# Minibinder variants against a chitin-binding type-3 domain-containing protein

The target is a chitin-binding type-3 domain-containing protein from Eubacteriales.

Target sequence: MLTNKQKELIGVLKGSLPTAPDEVALQHADWYPVWRPEICVKVGDRLTYDGALYRCLQEHDTQETWTPVDAPSLWAKVLIPNPDIIPAWEQPDSTNAYVAGDKVIHNGKTWESLVDGNVWEPGAVGTESLWAEVTE

Starting binder sequence: NNNEKLKELKKIKVELIKIGLETVGAWLKRAKNKKITEKEFKRNRKIFDAAKELIDRFREVFSDKELEELAERIKELLKELEEIYKRSQ

Predicted structure:
């Protein structure tokens, strides 16, 4: 059976699932939880429902009447993405600020940094001159 | 039946290793022209170290071309991660 060390290593690898790009997640959707009512979900969580993978758009507790199909304000179907892979925003420290042109995904939206030295959260109040939402 | 369970457990863990490597590989592609922090380096290195140790354990029991290919892939990705981090200093 598994040693305590092997269980730890498995946990490290499972920690990559929330950060996996959509194209990777779609190829391995069975590793993501099945949607069910009465669970707490956060923005960005990906769950399976009715044979498809969905991304949570708003933090909420799930309900039977708010299935991913019936609640498009709460869930987006994960589709094959554009060929560019854009990382999730991570809070920088003082040594690794974003630079102009960097793209990140945050709160279900794609953002492009407008400045060098950008340590600010995309979409936060007062950051409109620092991040632009990337739209088609 | 224990042999069948061991083979199935190996299949599941190899799939998880692949997911981890594909995820870090995608991150490295996006990071190749950027500075990365020590924190980012250590986070991604930890995934590779976990994957390598598990692959090495399976290679003690199974003779499998896929395991050898994954071991080589890990070496390639680690080299890329180290090169990016070196440029970031």
């Amino acid at each position: 059976m598994l040693t305590n060390k092997q269980k730890e290593l498995i946990g490290v690898l499972k920690g990559s699932l929330p950060t996996a790009p959509d194209e990777v997640a779609l190829q391995h959707a069975d590793w993501y939880p099945v949607w069910r009512p009465e669970i707490c979900v956060k923005v960005g969580d990906r769950l399976t429902y009715d044979g498809a993978l969905y991304r949570c758009l708003q933090e909420h507790d799930t309900q039977e009447t708010w299935t991913p199909v019936d609640a498009p304000s709460l869930w987006a179907k994960v589709l094959i993405p554009n060929p560019d892979i854009i990382p999730a925003w991570e809070q920088p420290d003082s040594t690794n600020a974003y630079v102009a042109g960097d793209k990140v995904i945050h709160n279900g939206k794609t953002w492009e940094s407008l400045v060098d030295g950008n340590v600010w959260e995309p979409g936060a109040v007062g950051t409109e001159s620092l991040w632009a939402e990337v739209t088609e | 039946n224990n042999n069948e369970k061991l083979k199935e457990l190996k299949k599941i863990k190899v799939e998880l290793i692949k997911i981890g490597l594909e995820t870090v590989g995608a991150w490295l592609k996006r990071a190749k022209n950027k500075k990365i922090t020590e924190k980012e380096f250590k986070r991604n290195r930890k995934i590779f170290d976990a994957a390598k140790e598990l692959i090495d354990r399976f290679r003690e029991v199974f003779s499998d071309k896929e395991l050898e290919e994954l071991a080589e892939r890990i070496k390639e990705l680690l080299k890329e991660l180290e090169e990016i981090y070196k440029r970031s200093q």

All structures and binding outcomes here are computed predictions, untested by experiment.

## The binder's first helix and its neighbors

Mutant 1 is I19L/A26R. In the starting design, the running best for now, binder Ile19 rests against target Leu17, His28 and Trp31, and Ala26 against target Pro21. Is the mutant predicted to be less sticky toward the target?

Result: Yes, much less sticky. No reliable bound arrangement emerges. Leucine's different branching or arginine's bulk may spoil the fit, but the two effects cannot be separated.

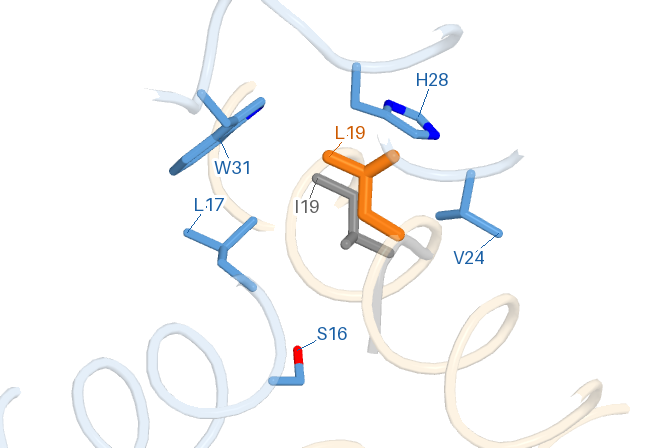
I19L overlaid on the earlier pose, with the old side chain gray, the new one orange, and target residues including Leu17, His28 and Trp31 blue. Dashes in these pictures mark polar contacts in a single prediction; the text follows the consensus of the predictions, so the two can differ.

Mutant 2 is L16M/K46V. Binder Leu16 sits among target Ile10, Leu13, Lys14 and Trp31, while Lys46, on the second helix, touches target Val12. Is the predicted binding stronger or weaker than that of the running best?

Result: Much weaker. The binder cannot be placed with confidence. Flexible methionine may fill leucine's niche less well, or valine may be too short to replace lysine.

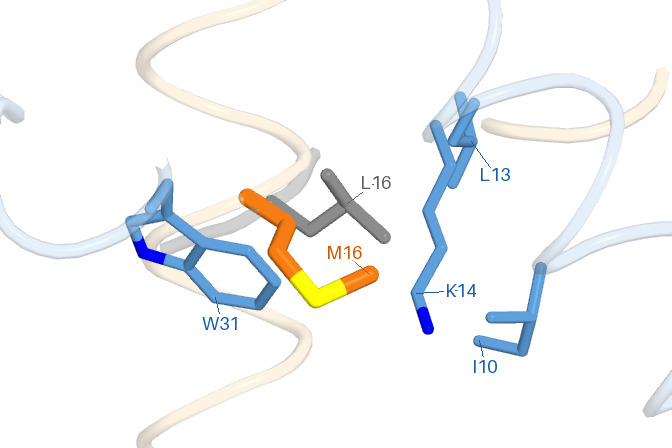
L16M overlaid on the earlier pose, among target Ile10, Leu13, Lys14 and Trp31.

Mutant 3, L16R/E22F, changes the same leucine and binder Glu22, which touches target Val24 and hydrogen-bonds to target His28. Is it expected to be a poorer binder than the running best?

Result: Yes, far poorer, with no dependable pose. Putting a charge in largely nonpolar surroundings is probably costly, and phenylalanine cannot make glutamate's hydrogen bond.

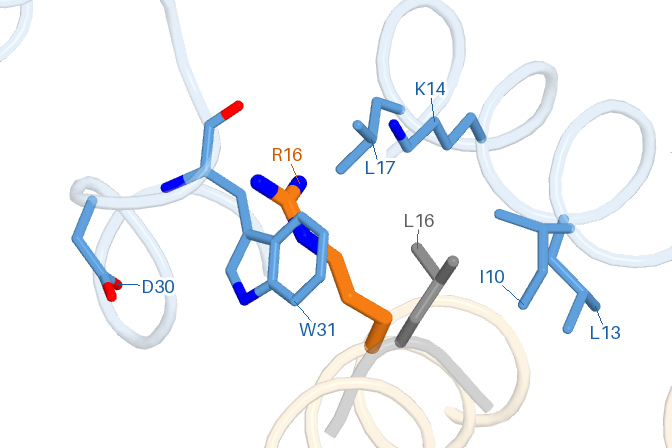
L16R overlaid on the earlier pose, near target Ile10, Leu13, Lys14 and Trp31.

Mutant 4, I19L/T23I, alters binder Ile19, beside the target's His28 and Trp31 rings, and binder Thr23, which meets target Ala20 and Pro21. Does the modelled binder become less sticky?

Result: Yes, much less. Its position on the target is uncertain. A second large loss involving I19L casts suspicion on that mutation without isolating it.

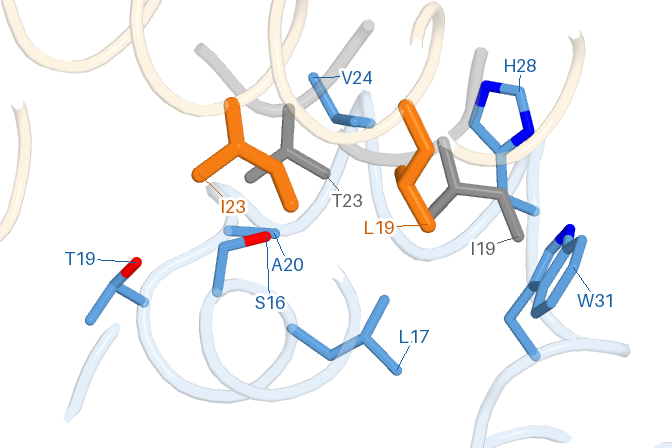
I19L/T23I with target Leu17, Ala20, His28 and Trp31.

Mutant 5 is L16M/I17V. Binder Leu16 occupies the niche between target Ile10 and Trp31, whereas Ile17 only grazes target Leu13. Is binding predicted to be stronger or weaker?

Result: Weaker. No trustworthy pose is available to explain it. Both mutants with Met16 lose ground, which suggests that leucine's shape suits this site, though each carries a second mutation.

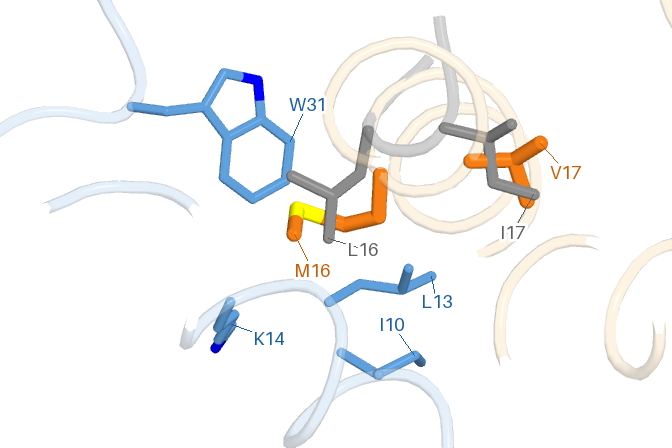
L16M/I17V with target Ile10, Leu13, Lys14 and Trp31.

Mutant 6 is T23I alone, replacing the binder threonine beside target Ala20 and Pro21 with a larger, nonpolar residue. Is it computed to be a poorer binder than the running best?

Result: Yes, poorer. The complex is too uncertain for contacts to show why isoleucine hurts in this sequence.

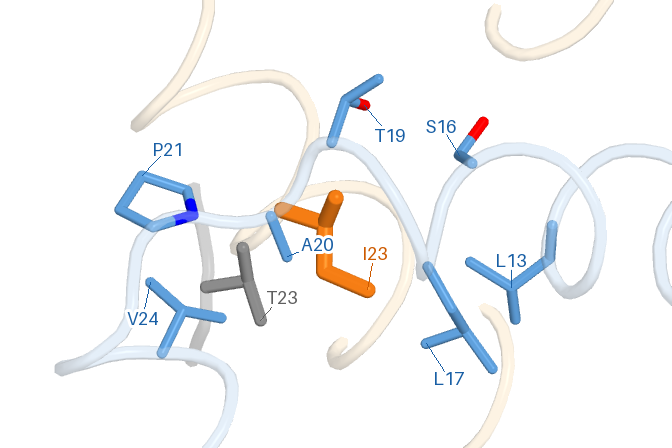
T23I with target Ser16, Ala20 and Pro21.

Mutant 7 is K13V/E15F. Binder Lys13 lies against target Ile10. Binder Glu15 touches and hydrogen-bonds to target His28 and Trp31, close to the like charge of target Asp30. Does predicted stickiness fall?

Result: Yes, sharply, and no convincing pose remains. Phenylalanine removes the like charge but cannot keep the hydrogen bonds, which may matter more. Shortening Lys13 could also contribute. The starting design remains the running best.

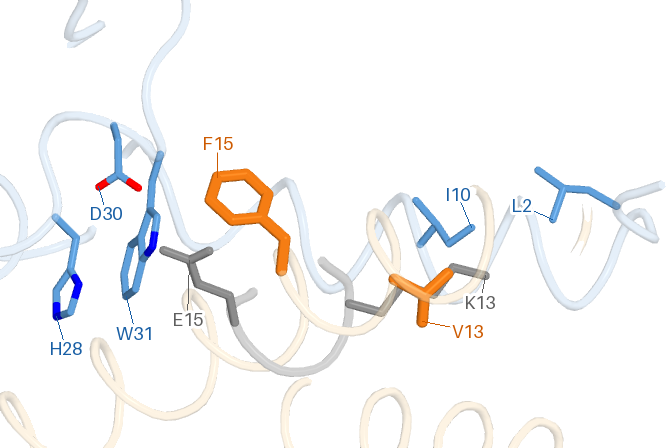
K13V/E15F with target Ile10, His28, Asp30 and Trp31.

## The second helix and the region around target Ala20

Mutant 8 is R57D/I74H. Binder Arg57, on the second helix, just brushes target Gln6, and Ile74, on the third, has no consistent target contact. Is the mutant predicted to bind more strongly or more weakly?

Result: More strongly, and it becomes the running best. Asp57 hydrogen-bonds to target Gln6, while His74 still lacks a steady contact. Binder Leu54 gains contact with target Gln6 and Ile10, and binder Ile17 with target Leu13. The short carboxylate suits glutamine's amide and may let the helix settle closer, although an indirect effect of I74H is possible.

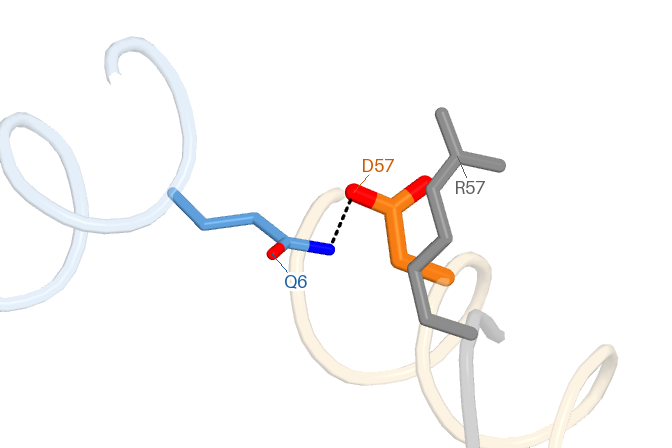
R57D with target Gln6.

Mutant 9 adds E22D/E53L. Binder Glu22 meets target Val24 and hydrogen-bonds to target His28, while Glu53 leans on target Leu9. Is it expected to be a poorer binder than the running best?

Result: No, a better one, and both mutations are carried forward. Leu53 keeps the contact with target Leu9. Asp22 still touches target Val24 but lacks the hydrogen bond in this model, and binder Ile17 loses its hold on target Leu13. Replacing a charge with a nonpolar partner for Leu9 plausibly helps, but neither mutation is tested alone.

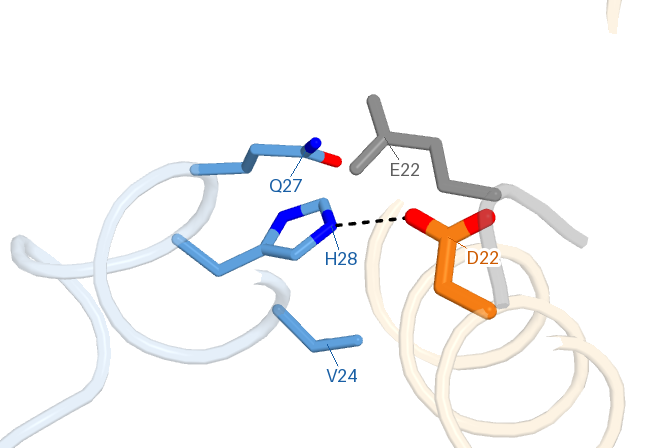
E22D with target Val24, Gln27 and His28.

Mutant 10 is T23I/I47R. Binder Thr23 now sits against target Ser16 and Ala20, and binder Ile47 also touches that serine. Does the modelled binder become less sticky?

Result: Yes, less sticky. Both positions keep those contacts and Arg47 adds a hydrogen bond to target Thr19, but binder Ala26 loses target Pro21. The long arginine may shift this edge of the interface at a cost its new bond cannot repay.

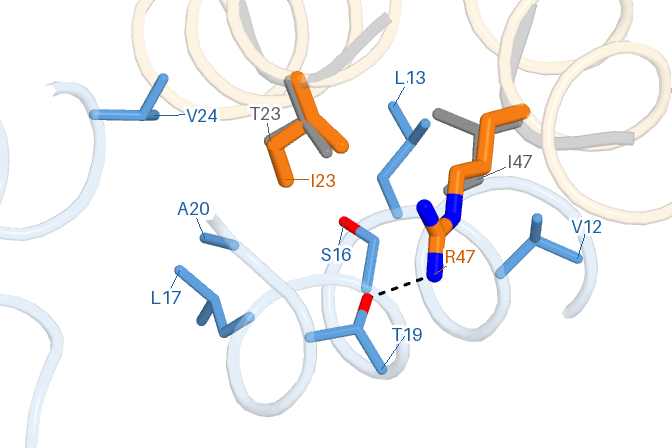
T23I/I47R with target Ser16, Thr19 and Ala20.

Mutant 11 applies only T23I to the running best, where binder Thr23 touches target Ser16 and Ala20. Is predicted binding stronger or weaker?

Result: Stronger, so T23I is kept. Ile23 has the same partners, and binder Lys34, in a loop, gains contact with target Val99. This mutation hurt in mutant 6, so its value depends on the surrounding sequence. Perhaps the extra bulk fits only once the second helix is better seated. The comparison also singles out I47R as the liability in mutant 10.

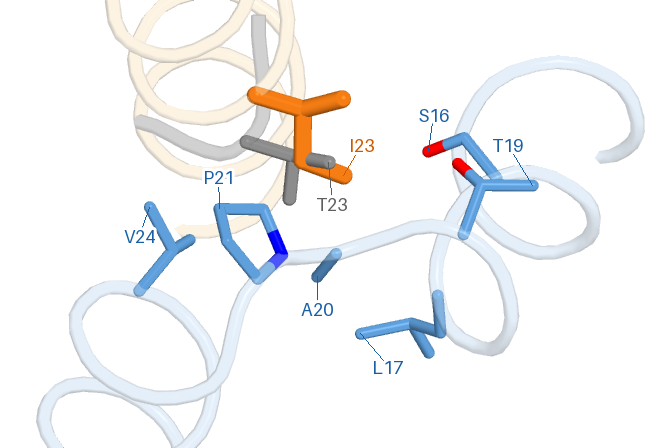
T23I with target Ser16, Leu17, Ala20 and Pro21.

Mutant 12 is A50I. Binder Ala50, on the second helix, nestles among target Leu9, Val12 and Leu13. Is the mutant computed to be a poorer binder than the running best?

Result: Yes, far poorer. Ile50 reaches only target Leu9. Although the site is nonpolar, it seems to have room for little more than a methyl group, so isoleucine probably props the helices apart.

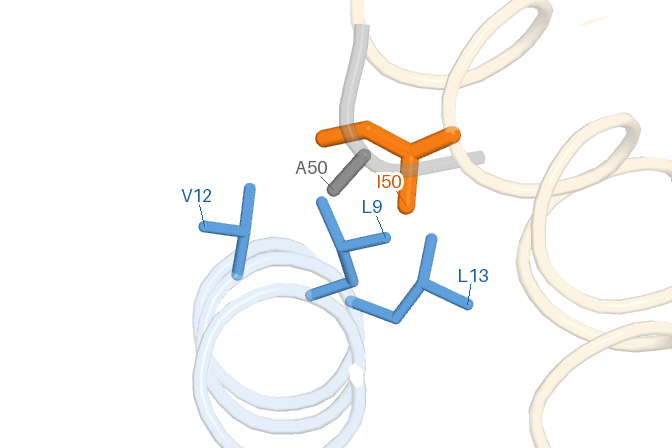
A50I with target Leu9, Val12 and Leu13.

## Around target His28 and Trp31, and the flanking contacts

Mutant 13 is K13T/I19L. Binder Lys13 now only skims target Leu2, while Ile19 still rests on target Leu17, His28 and Trp31. Is the binder predicted to become less sticky?

Result: Yes, much less. Thr13 hydrogen-bonds to target Gln6, and Leu19 adds target Leu13 to its partners. However, binder Glu15 loses its hydrogen bond to target Trp31, and binder Ala50 and Lys34 part from target Leu13 and Val99, respectively. Every mutant containing I19L fares much worse, suggesting that isoleucine's shape matters, though a second mutation is always present.

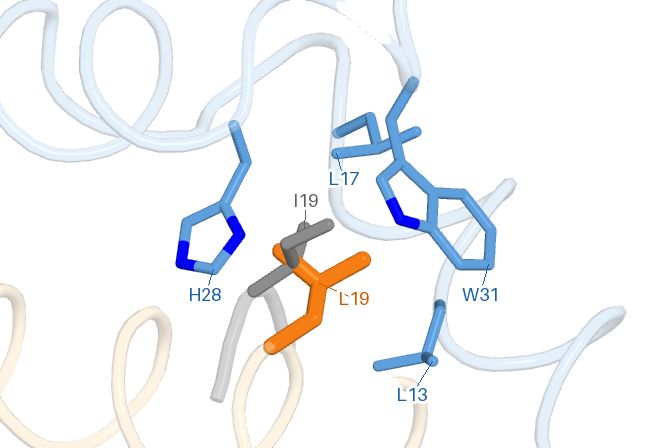
I19L with target Leu13, Leu17, His28 and Trp31.

Mutant 14 is E15R/F58Y. Binder Glu15 hydrogen-bonds to target His28 and Trp31 near target Asp30, and binder Phe58 lies against target Leu2. Is modelled binding stronger or weaker?

Result: Neither. It is about on par with the running best, which stays unchanged. Arg15 forms a salt bridge with target Asp30 and touches both rings, but hydrogen-bonds only to His28. Tyr58 merely grazes target Leu2 and Ile10. The better charge pairing may be offset by the lost bond and looser packing.

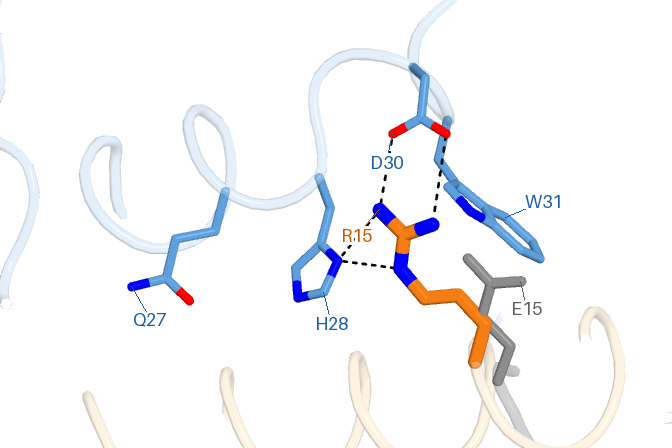
E15R with target His28, Asp30 and Trp31.

Mutant 15 is I12L/G20S. Binder Ile12 lies against target Trp31, and Gly20 hardly reaches target Leu13. Is it expected to be a poorer binder than the running best?

Result: Yes, poorer. Leu12 retains target Trp31 and Ser20 makes fuller contact with target Leu13, but binder Lys34 loses target Val99. Altered branching at position 12 or added bulk at 20 may nudge the binder out of position.

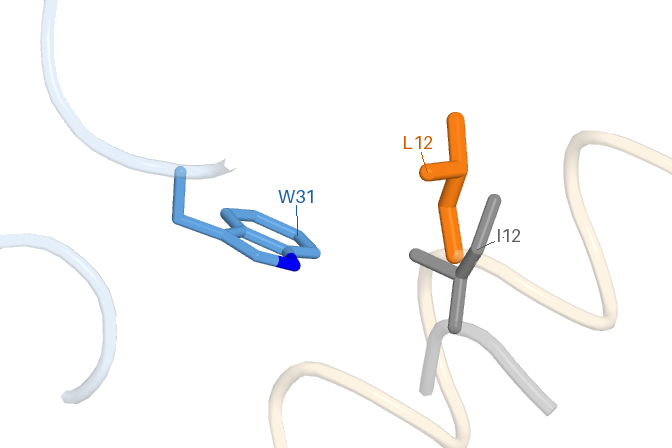
I12L with target Trp31.

Mutant 16 is K18I/K46R. Binder Lys18 runs alongside target His28, and Lys46 touches target Val12. Does predicted stickiness drop?

Result: Yes, it drops. Ile18 scarcely reaches target His28, Arg46 keeps target Val12, and binder Asp57 loses its hydrogen bond to target Gln6. Isoleucine may lack lysine's useful reach, though either mutation could cause the more distant loss.

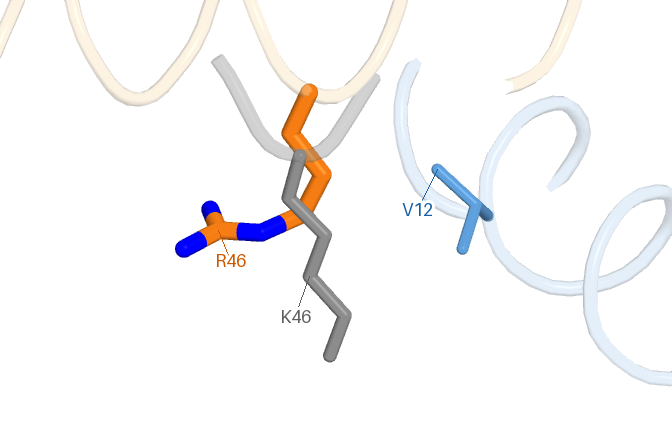
K46R with target Val12.

Mutant 17 is I12V/E15L. Both binder residues touch target Trp31, and Glu15 hydrogen-bonds to it and to target His28. Is the mutant predicted to be a stronger or weaker binder than the running best?

Result: Weaker. Val12 and Leu15 still meet target Trp31, but the hydrogen bonds are gone, as is the contact between binder Lys34 and target Val99. Nonpolar contact probably cannot replace those bonds, and the smaller valine may also cover the ring less well.

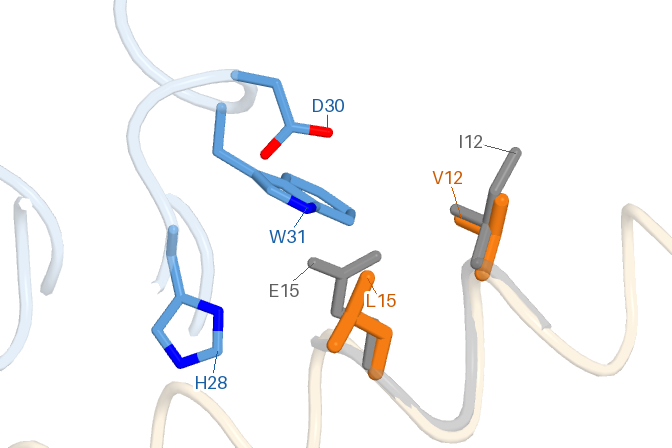
I12V/E15L with target His28, Asp30 and Trp31.

## The whole interface

The best design overall is mutant 11, carrying E22D/T23I/E53L/R57D/I74H. It is predicted to bind far better than the start, and its interface is modelled with confidence.

Final binder sequence: NNNEKLKELKKIKVELIKIGLDIVGAWLKRAKNKKITEKEFKRNRKIFDAAKLLIDDFREVFSDKELEELAERHKELLKELEEIYKRSQ

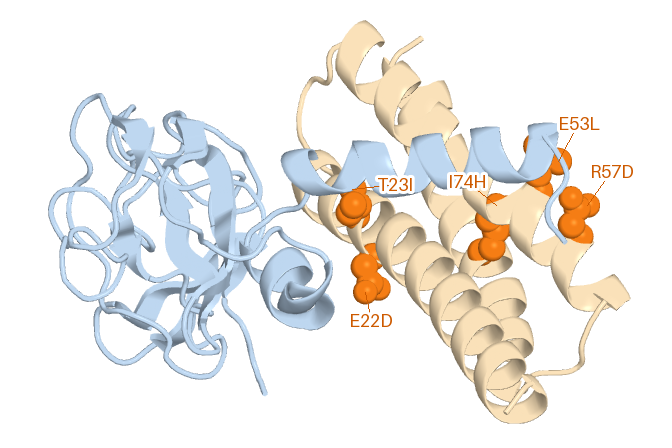
The final complex, with the target pale blue, the binder pale orange, and side chains that differ from the start as orange spheres.

The predictions favor a closely fitted nonpolar center. On the binder's first helix, Ile12, Leu16 and Ile19 surround target Trp31, with Leu16 extending to target Ile10 and Leu13, and Ile19 to target Leu17. On the second helix, a small Ala50 and nonpolar Leu53 and Leu54 gather around target Leu9. Binder Ile23 helps in the sequence carrying the other retained mutations, but hurts in the starting one.

Around that center, the favored design offers hydrogen-bonding partners: Asp57 for target Gln6, Glu15 for target His28 and Trp31, and Asp22, which also bonds to target His28 in the final model. Arginine at binder position 15 appears tolerable, at least alongside F58Y.

The clearest things to avoid in the binder are bulk at position 50 and arginine at 47. Less certainly, because those mutations come in pairs, the predictions also disfavor replacing Leu16, putting leucine at 19, or making position 15 nonpolar.